# Editing a minibinder against PilT

The target is the bacterial twitching motility protein PilT.

Target sequence: MNGNRYLLDTNAIIALLRGNQQVLQQLQTSEWLGISIISQLEFLSFSGLSENDREVFDQFLERVEVIGLDPSQGDLIELAIQLRQQSRLPLPDVIIAATAMHANAALITADQELQTIQALMVVAFVP

Starting binder: QEERDPYAVVQILLALAYYEYKREARKKGLSRKELKKEFRKKFEEMLEEIIKIVSKVGFSPEEIEAPMRKFIEEKLQ

In silico complex, binder last:
């Protein structure tokens, strides 16, 4: 186990804000929390957001790591390239998975296909 | 828009506040006892901020304060 370091993908963020107790327990026990910039973009683009969801998400963003992409991040980019070449995952999923691997964090996700990635640590939940 | 669990908002905000303080304490090298003392000092500011948020989502501050204080005491034992 990687010391309670968690990266939330987009469906985990949504589930958390909707009161999912499995995701909340991971948040409560975490020593490091992050999201990919891709998940921030996907969440804020989601048409089902209430004003309450947005306000709580803003508090979340103030406190967690948001990891973007930068050409100088050679290790992260190489991981993403390898995942893209080895799978048929959509590019957003590739970037999110590579971000979790690069951050030495378990990815919290409801997506079963991500659970098949060999080097990716996954904490699954039921949405 | 209906809320499924209005208490969940309080739980999320409190967990985030404590997460932030744990990371801050680790940066400063605070002991567990020092962390508790520092967090108690900032509690009233955090309470005010959380009350503003929960009031926007329809919760009465009076209904929320006791659970918030119970959570803080449990984390600070």
């Amino acid at each position: 186990m990687n010391g309670n370091r968690y990266l939330l993908d987009t469906n985990a963020i949504i589930a958390l804000l909707r009161g999912n107790q499995q995701v909340l327990q991971q948040l409560q026990t975490s020593e490091w929390l992050g999201i990919s910039i891709i998940s921030q973009l996907e969440f804020l683009s989601f048409s089902g957001l209430s004003e309450n969801d947005r306000e709580v998400f803003d508090q979340f963003l103030e406190r967690v790591e948001v990891i973007g992409l930068d050409p100088s991040q050679g290790d992260l980019i190489e991981l993403a390239i390898q995942l893209r070449q080895q799978s048929r995952l959509p590019l957003p999923d590739v970037i999110i998975a590579a971000t979790a691997m690069h951050a030495n964090a378990a990815l919290i996700t409801a997506d079963q296909e991500l659970q098949t990635i060999q080097a990716l640590m996954v904490v699954a939940f039921v949405p | 828009q209906e809320e499924r669990d209005p208490y969940a908002v309080v739980q999320i905000l409190l967990a985030l506040a404590y997460y932030e303080y744990k990371r801050e304490a680790r940066k400063k090298g605070l002991s567990r006892k020092e962390l508790k003392k520092e967090f108690r000092k900032k509690f009233e500011e955090m309470l005010e901020e959380i009350i503003k948020i929960v009031s926007k989502v329809g919760f009465s501050p009076e209904e929320i304060e006791a659970p918030m204080r119970k959570f803080i005491e449990e984390k600070l034992q």

Every structure and binding effect described here is computed rather than measured.

## Mutant 1: Y19R and R23E

Both edits sit on the binder's first helix. Tyr19 lies against target Trp32 and Leu33 and hydrogen-bonds to the Leu33 backbone, while Arg23 grazes target Glu31, Trp32 and Glu65. Taken together, the edits are predicted to disfavor binding strongly. No reliable bound arrangement emerges. Losing the aromatic ring beside the target's strand is a plausible cause, though the charge reversal may contribute.

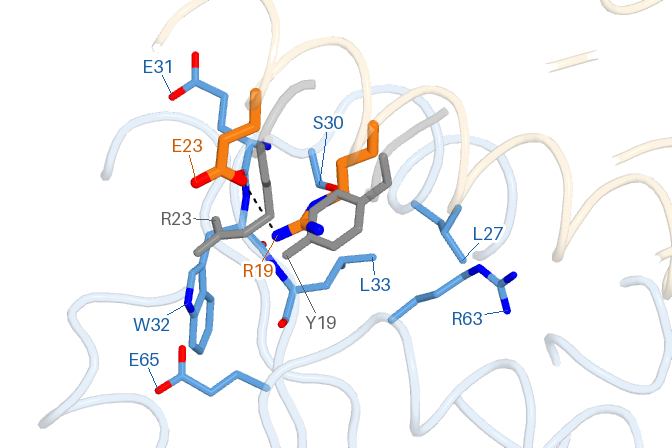
Y19R and R23E near target Trp32, Leu33 and Arg63, with old side chains gray, new ones orange and target residues blue. These views use one predicted model apiece and draw its polar contacts as dashes; the text goes by what most predictions agree on, which may be fewer bonds.

## Mutant 2: L16I and E20D

On the same helix, Leu16 nestles against target Leu27 and Phe60, and Glu20 forms a salt bridge with target Arg63. The pair of edits greatly weakens predicted binding, leaving the binder's placement uncertain. Both preserve chemical character but alter geometry: isoleucine branches closer to the backbone, and aspartate has less reach. Either could spoil the fit.

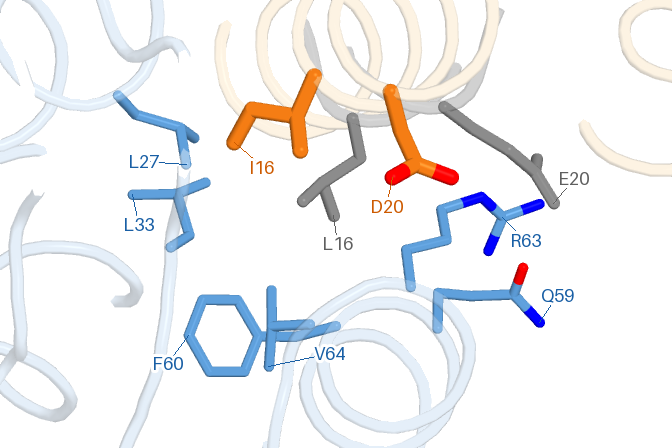
L16I and E20D, laid onto the earlier design's pose, near target Leu27, Phe60 and Arg63.

## Mutant 3: Q11I

Binder Gln11, on helix 1, rests against target Leu24. Built from the running best, still the starting design, the Q11I mutant is predicted to be the weaker binder. Isoleucine keeps the Leu24 contact, so the contacts don't explain the loss.

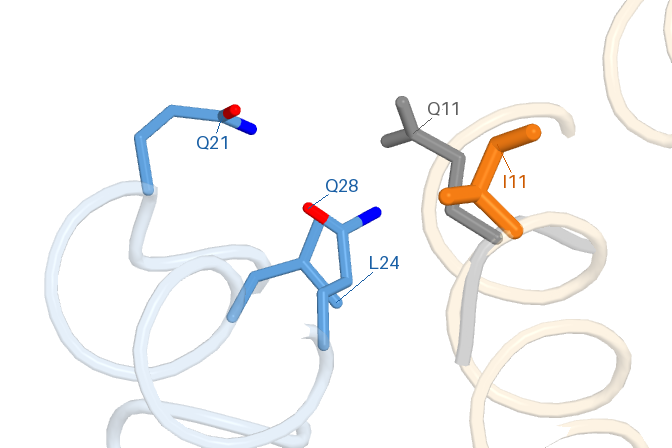
Q11I beside target Gln21, Leu24 and Gln28.

## Mutant 4: A15Y

The methyl group of binder Ala15, on helix 1, meets target Leu27. What A15Y does is reduce predicted binding. The mutant cannot be placed with confidence, perhaps because a tyrosine ring needs more room than this part of the interface offers.

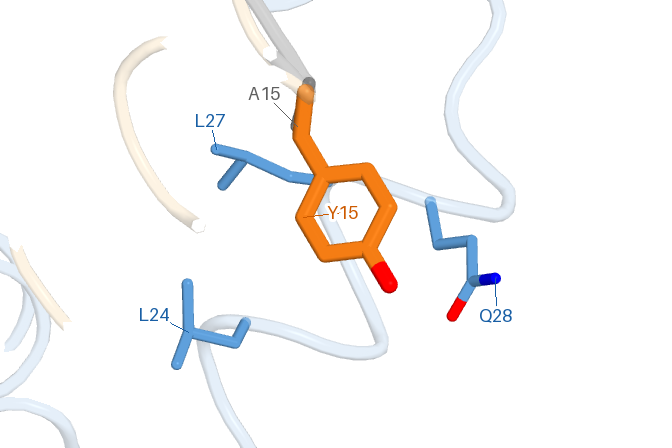
A15Y beside target Leu24, Leu27 and Gln28.

## Mutant 5: A15R and V57Y

Binder Ala15 touches target Leu27, while Val57, on helix 2, only brushes target Asn52 and Glu55. Relative to the running best, computed binding deteriorates sharply, and no dependable complex forms. Crowding at position 15 would fit both arginine and the earlier tyrosine, but V57Y could share the blame.

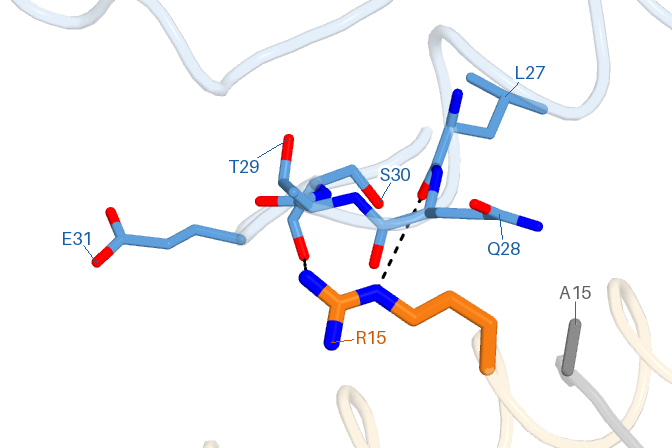
A15R near target Leu27, Gln28, Ser30 and Glu31.

## Mutant 6: L16I

Here binder Leu16, the partner of target Leu27 and Phe60, changes alone. Taken on its own, L16I is predicted to disfavor binding strongly. The binder again lacks a clear placement, so this edit needs no help from E20D to do damage. Since the two side chains are isomers, the likely issue is shape, with leucine's more distant branch fitting the hydrophobic surface better.

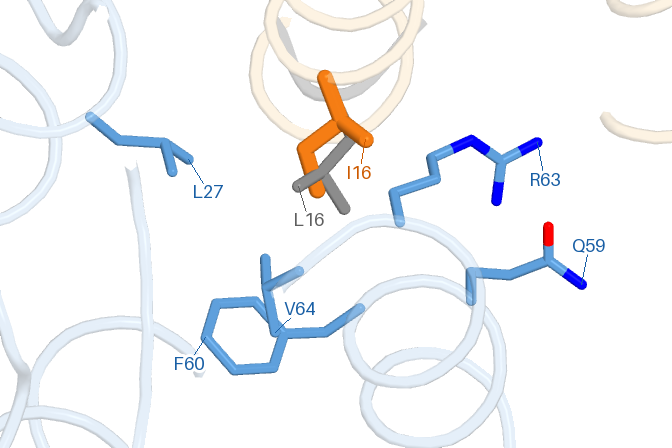
L16I, laid onto the earlier design's pose, near target Leu27, Gln59 and Phe60.

## Mutant 7: Q1R and E20R

Gln1, in the binder's N-terminal loop, has no lasting target contact, whereas Glu20 pairs with target Arg63. These edits severely weaken modelled binding, and the new contacts cannot be trusted. E20R is the likelier culprit, since it would replace a salt bridge with two facing positive charges.

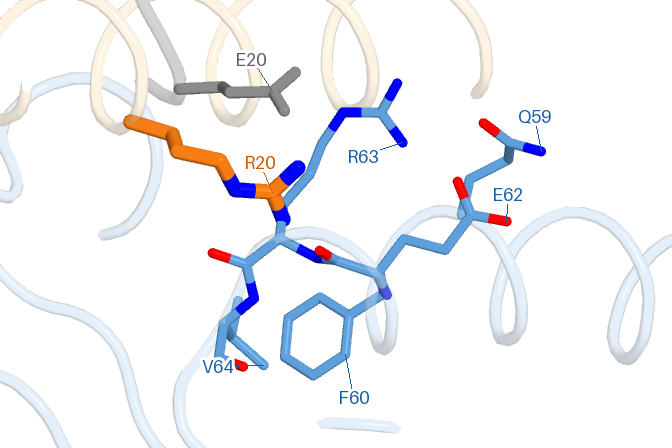
E20R, laid onto the earlier design's pose, near target Gln59, Glu62 and Arg63.

## Mutant 8: I12V and R23Y

On helix 1, binder Ile12 sits against target Leu16 and Leu17, and Arg23 skims target Glu31, Trp32 and Glu65. Compared with the running best, this mutant is predicted to be much the weaker binder. Its position on the target is unresolved. Valine, one carbon smaller, may leave a gap beside the leucines, while tyrosine removes a positive charge near the glutamates.

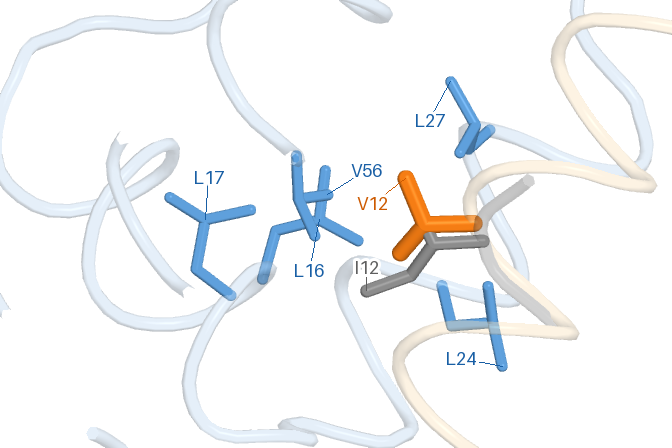
I12V, laid onto the earlier design's pose, near target Leu16, Leu17 and Val56.

## Mutant 9: Y19F and K22E

Both helix 1 residues hydrogen-bond to the target's backbone, Tyr19 at Leu33 and Lys22 at Ser30. What the edits do is cut predicted binding steeply, with no convincing bound structure. Phenylalanine lacks the hydroxyl, and glutamate cannot donate a hydrogen bond as lysine does, so both links are probably lost.

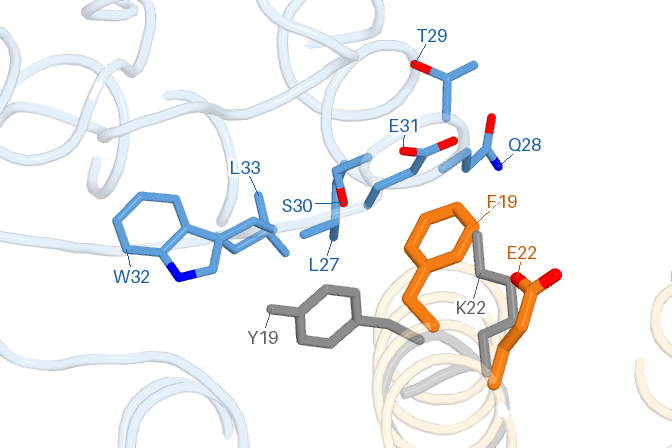
Y19F and K22E, laid onto the earlier design's pose, near target Ser30, Trp32 and Leu33.

## Mutant 10: E3K and Y19F

Binder Tyr19, beside target Trp32 and Leu33, now changes along with Glu3, a loop residue without a steady partner. Relative to the running best, predicted binding again deteriorates greatly, and the placement is unreliable. Both Y19F mutants suggest that the ring needs its hydroxyl, although neither isolates that edit.

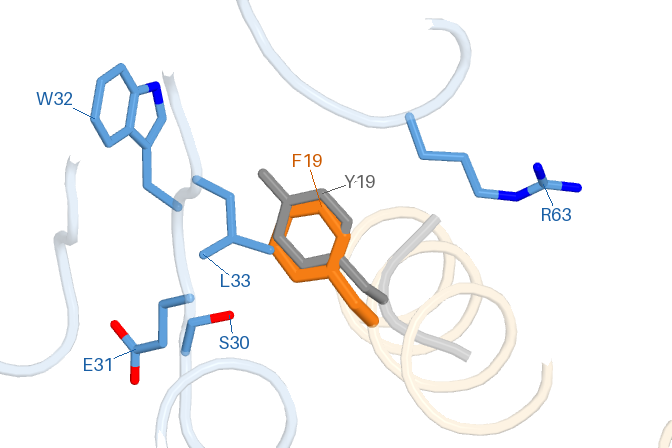
Y19F near target Glu31, Trp32 and Leu33.

## Mutant 11: K56E

Binder Lys56, on helix 2, makes a salt bridge with target Glu55. On its own, K56E appears roughly neutral for predicted binding. The new glutamate sits near the like charge of Glu55. Elsewhere, binder Ile12 picks up target Val56, and binder Ala15 loses its packing with target Leu27. The bridge seems to contribute little, perhaps because water screens these charges.

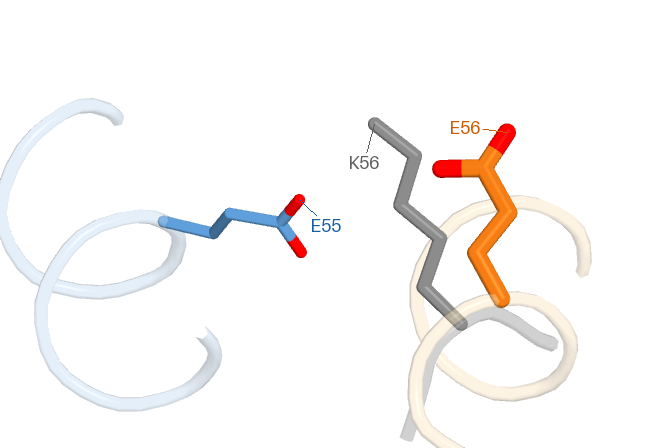
K56E beside target Glu55.

## Mutant 12: E20K and R26K

Binder Glu20 pairs with target Arg63, and Arg26, further along helix 1, just reaches target Glu31. The two edits greatly weaken computed binding, leaving no well-defined complex. R26K keeps its charge, so suspicion falls on a lysine facing Arg63, though every Glu20 edit so far has had a companion.

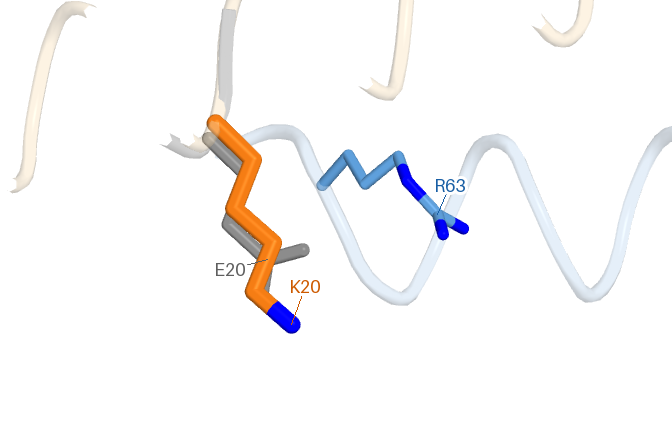
E20K beside target Arg63.

## Mutant 13: K22R and V57M

Binder Lys22 hydrogen-bonds to the backbone of target Ser30, and Val57 lightly touches target Asn52 and Glu55. Built from the starting design, this mutant is predicted to be the stronger binder and becomes the running best.

Arg22 now bonds to the backbone of target Leu27, Gln28 and Ser30, and Met57 settles against Asn52 and Glu55, although binder Ala15 eases away from Leu27. Arginine's broad array of donors suits the carbonyls exposed where a helix ends, and methionine reaches further than valine. Either edit, or both, may account for the gain.

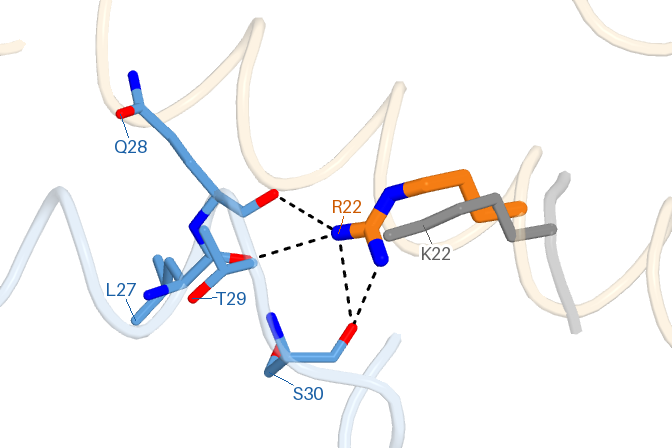
K22R beside target Leu27, Gln28, Thr29 and Ser30.

## Mutant 14: A15V and M57R

In the running best, Ala15 only grazes target Leu24, Leu27 and Gln28, while Met57 lies along target Asn52 and Glu55. What these edits do is reduce expected binding. Val15 makes fuller contact with those same neighbors, but Arg57 retains just a faint touch on Asn52. Lost packing at position 57 may outweigh the added contact, or even valine may crowd position 15.

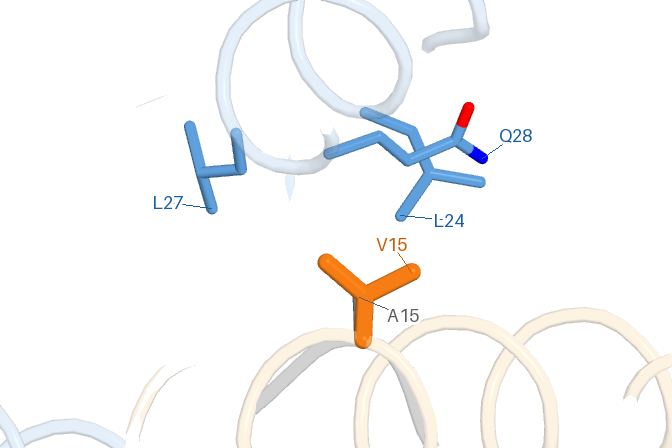
A15V beside target Leu24, Leu27 and Gln28.

## Mutant 15: R26K and M57Y

Binder Arg26 now holds target Glu31 by a salt bridge and a hydrogen bond to its backbone, and Met57 contacts target Asn52 and Glu55. Relative to the running best, predicted binding deteriorates. Lysine keeps the bridge but drops the hydrogen bond, and tyrosine keeps Asn52 but drops Glu55. Each replacement does only part of the old job, so either could be responsible.

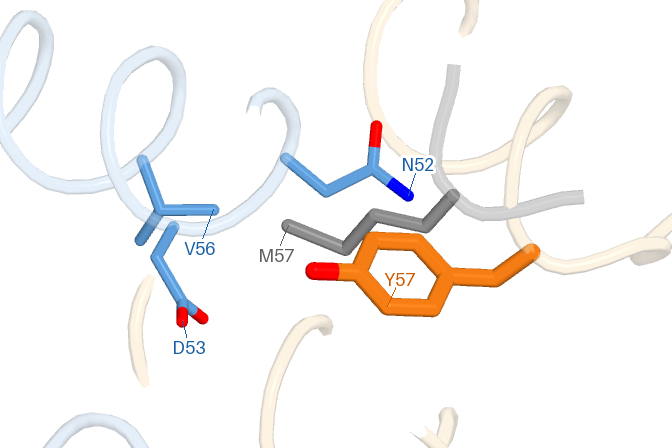
M57Y, with the old binder laid onto the new pose, near target Asn52, Asp53 and Val56.

## Mutant 16: E2I and R4L

In the binder's N-terminal loop, Glu2 has no consistent partner. Arg4 leans on target Leu17 and forms a salt bridge with target Asp53, but also sits near the positive charge of target Arg18. Taken together, the edits are predicted to favor binding, and both join the running best.

Ile2 tucks against target Leu17, Phe43 and Asp53, and Leu4 against target Leu17, Asn52 and Asp53. Covering this partly hydrophobic patch and relieving the repulsion probably more than repay the lost salt bridge, though the two edits' shares are unknown.

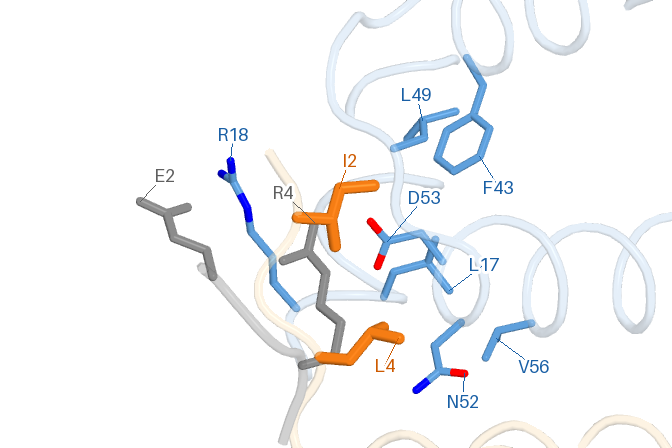
E2I and R4L near target Leu17, Arg18, Phe43 and Asp53.

## Mutant 17: A8E

Binder Ala8, early in helix 1, scarcely reaches target Gly19. A8E weakens predicted binding. The glutamate presses against Gly19, and binder Ala15 and Ile53 gain contact with target Leu27 and Glu55, respectively. However, binder Gln11 loses a hydrogen bond to target Gln21. The larger side chain may shift the helix at that bond's expense.

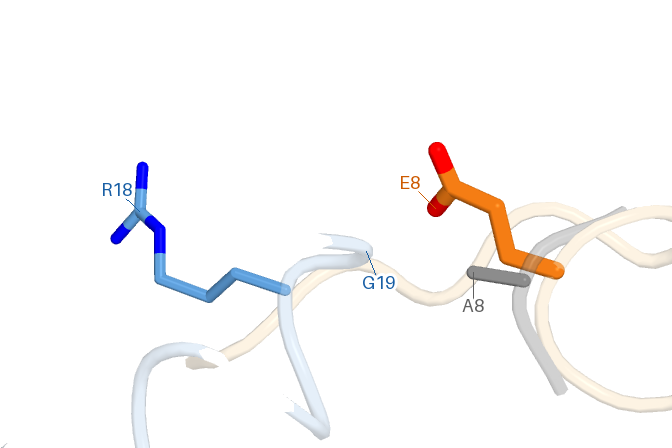
A8E beside target Arg18 and Gly19.

## Mutant 18: Q11E and I53N

Binder Gln11 bonds to target Gln21 and touches target Leu24, while Ile53, on helix 2, rests on target Gln59. Built from the running best, this mutant is predicted to be far the weaker binder. Glu11 preserves the glutamine's contacts, but Asn53 hardly meets Gln59. That points toward lost nonpolar packing at position 53, without excluding a cost from the new charge at 11.

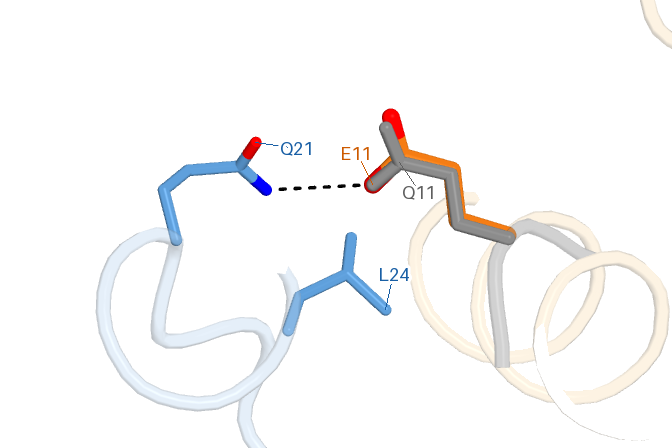
Q11E beside target Gln21 and Leu24.

## Mutant 19: E49I

Binder Glu49, on helix 2, makes no persistent contact with the target. What E49I does is boost predicted binding, and the edit is kept.

Ile49 takes over target Gln59 from binder Ile53, which now lies against target Asn52 and Glu55. Binder Ile2 also reaches target Phe46, while binder Met57 gives up its packing and backbone hydrogen bond with Asn52. The gain may come from both the new nonpolar contact and the wider resettling of the interface.

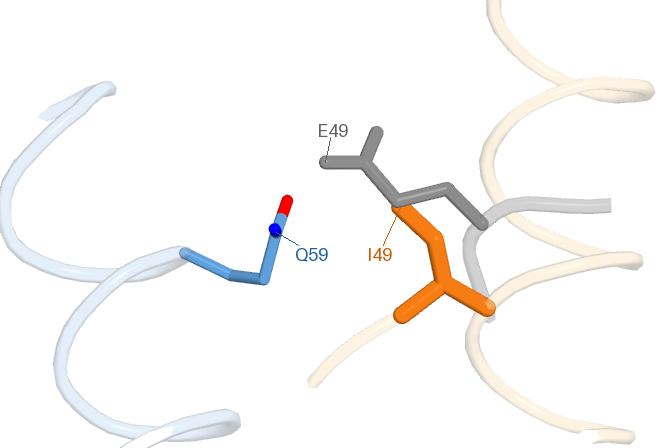
E49I, with the old binder laid onto the new pose, beside target Gln59.

## The final design

The best design overall is mutant 19, which carries E2I, R4L, K22R, E49I and V57M. It is predicted to bind far better than the start, and its interface is modelled with confidence.

Final binder: QIELDPYAVVQILLALAYYEYRREARKKGLSRKELKKEFRKKFEEMLEIIIKIVSKMGFSPEEIEAPMRKFIEEKLQ

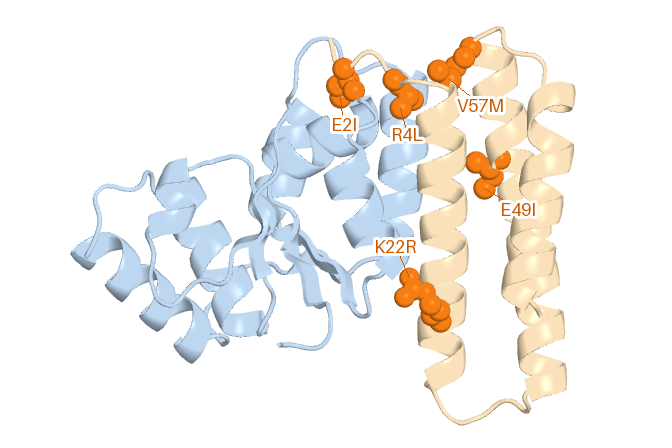
The final complex, with the target pale blue, the binder pale orange and side chains that differ from the start as orange spheres.

## What PilT wants from a binder

The predictions favor a closely fitted hydrophobic face on helix 1, with Ile12 against target Leu16 and Leu17, a small Ala15 beside target Leu27, and Leu16 against target Leu27, Gln59 and Phe60. Shape appears critical at binder position 16, where even isoleucine is very costly.

Around that face, they favor well-placed polar groups: Gln11 for target Gln21, Tyr19 for target Trp32 and the Leu33 backbone, and Glu20 for target Arg63. Arginines at binder positions 22, 23 and 26 donate hydrogen bonds to the target backbone at Gln28, Ser30 and Glu31. Most of this evidence comes from paired edits, so individual contributions remain inferred.

Further out, they favor aliphatic side chains: at binder positions 2 and 4 over the patch around target Leu17, at 49 against target Gln59, and at 53 against target Asn52 and Glu55. Met57 is retained but has no firm contact in the final model, and the charge at binder position 56 seems to matter little.

The predictions argue against bulk at binder position 15, glutamate at 8 and isoleucine at 11 or 16. With less certainty, they also discourage shortening Ile12, removing the Tyr19 hydroxyl, shortening Glu20 or reversing its charge, and making position 53 polar.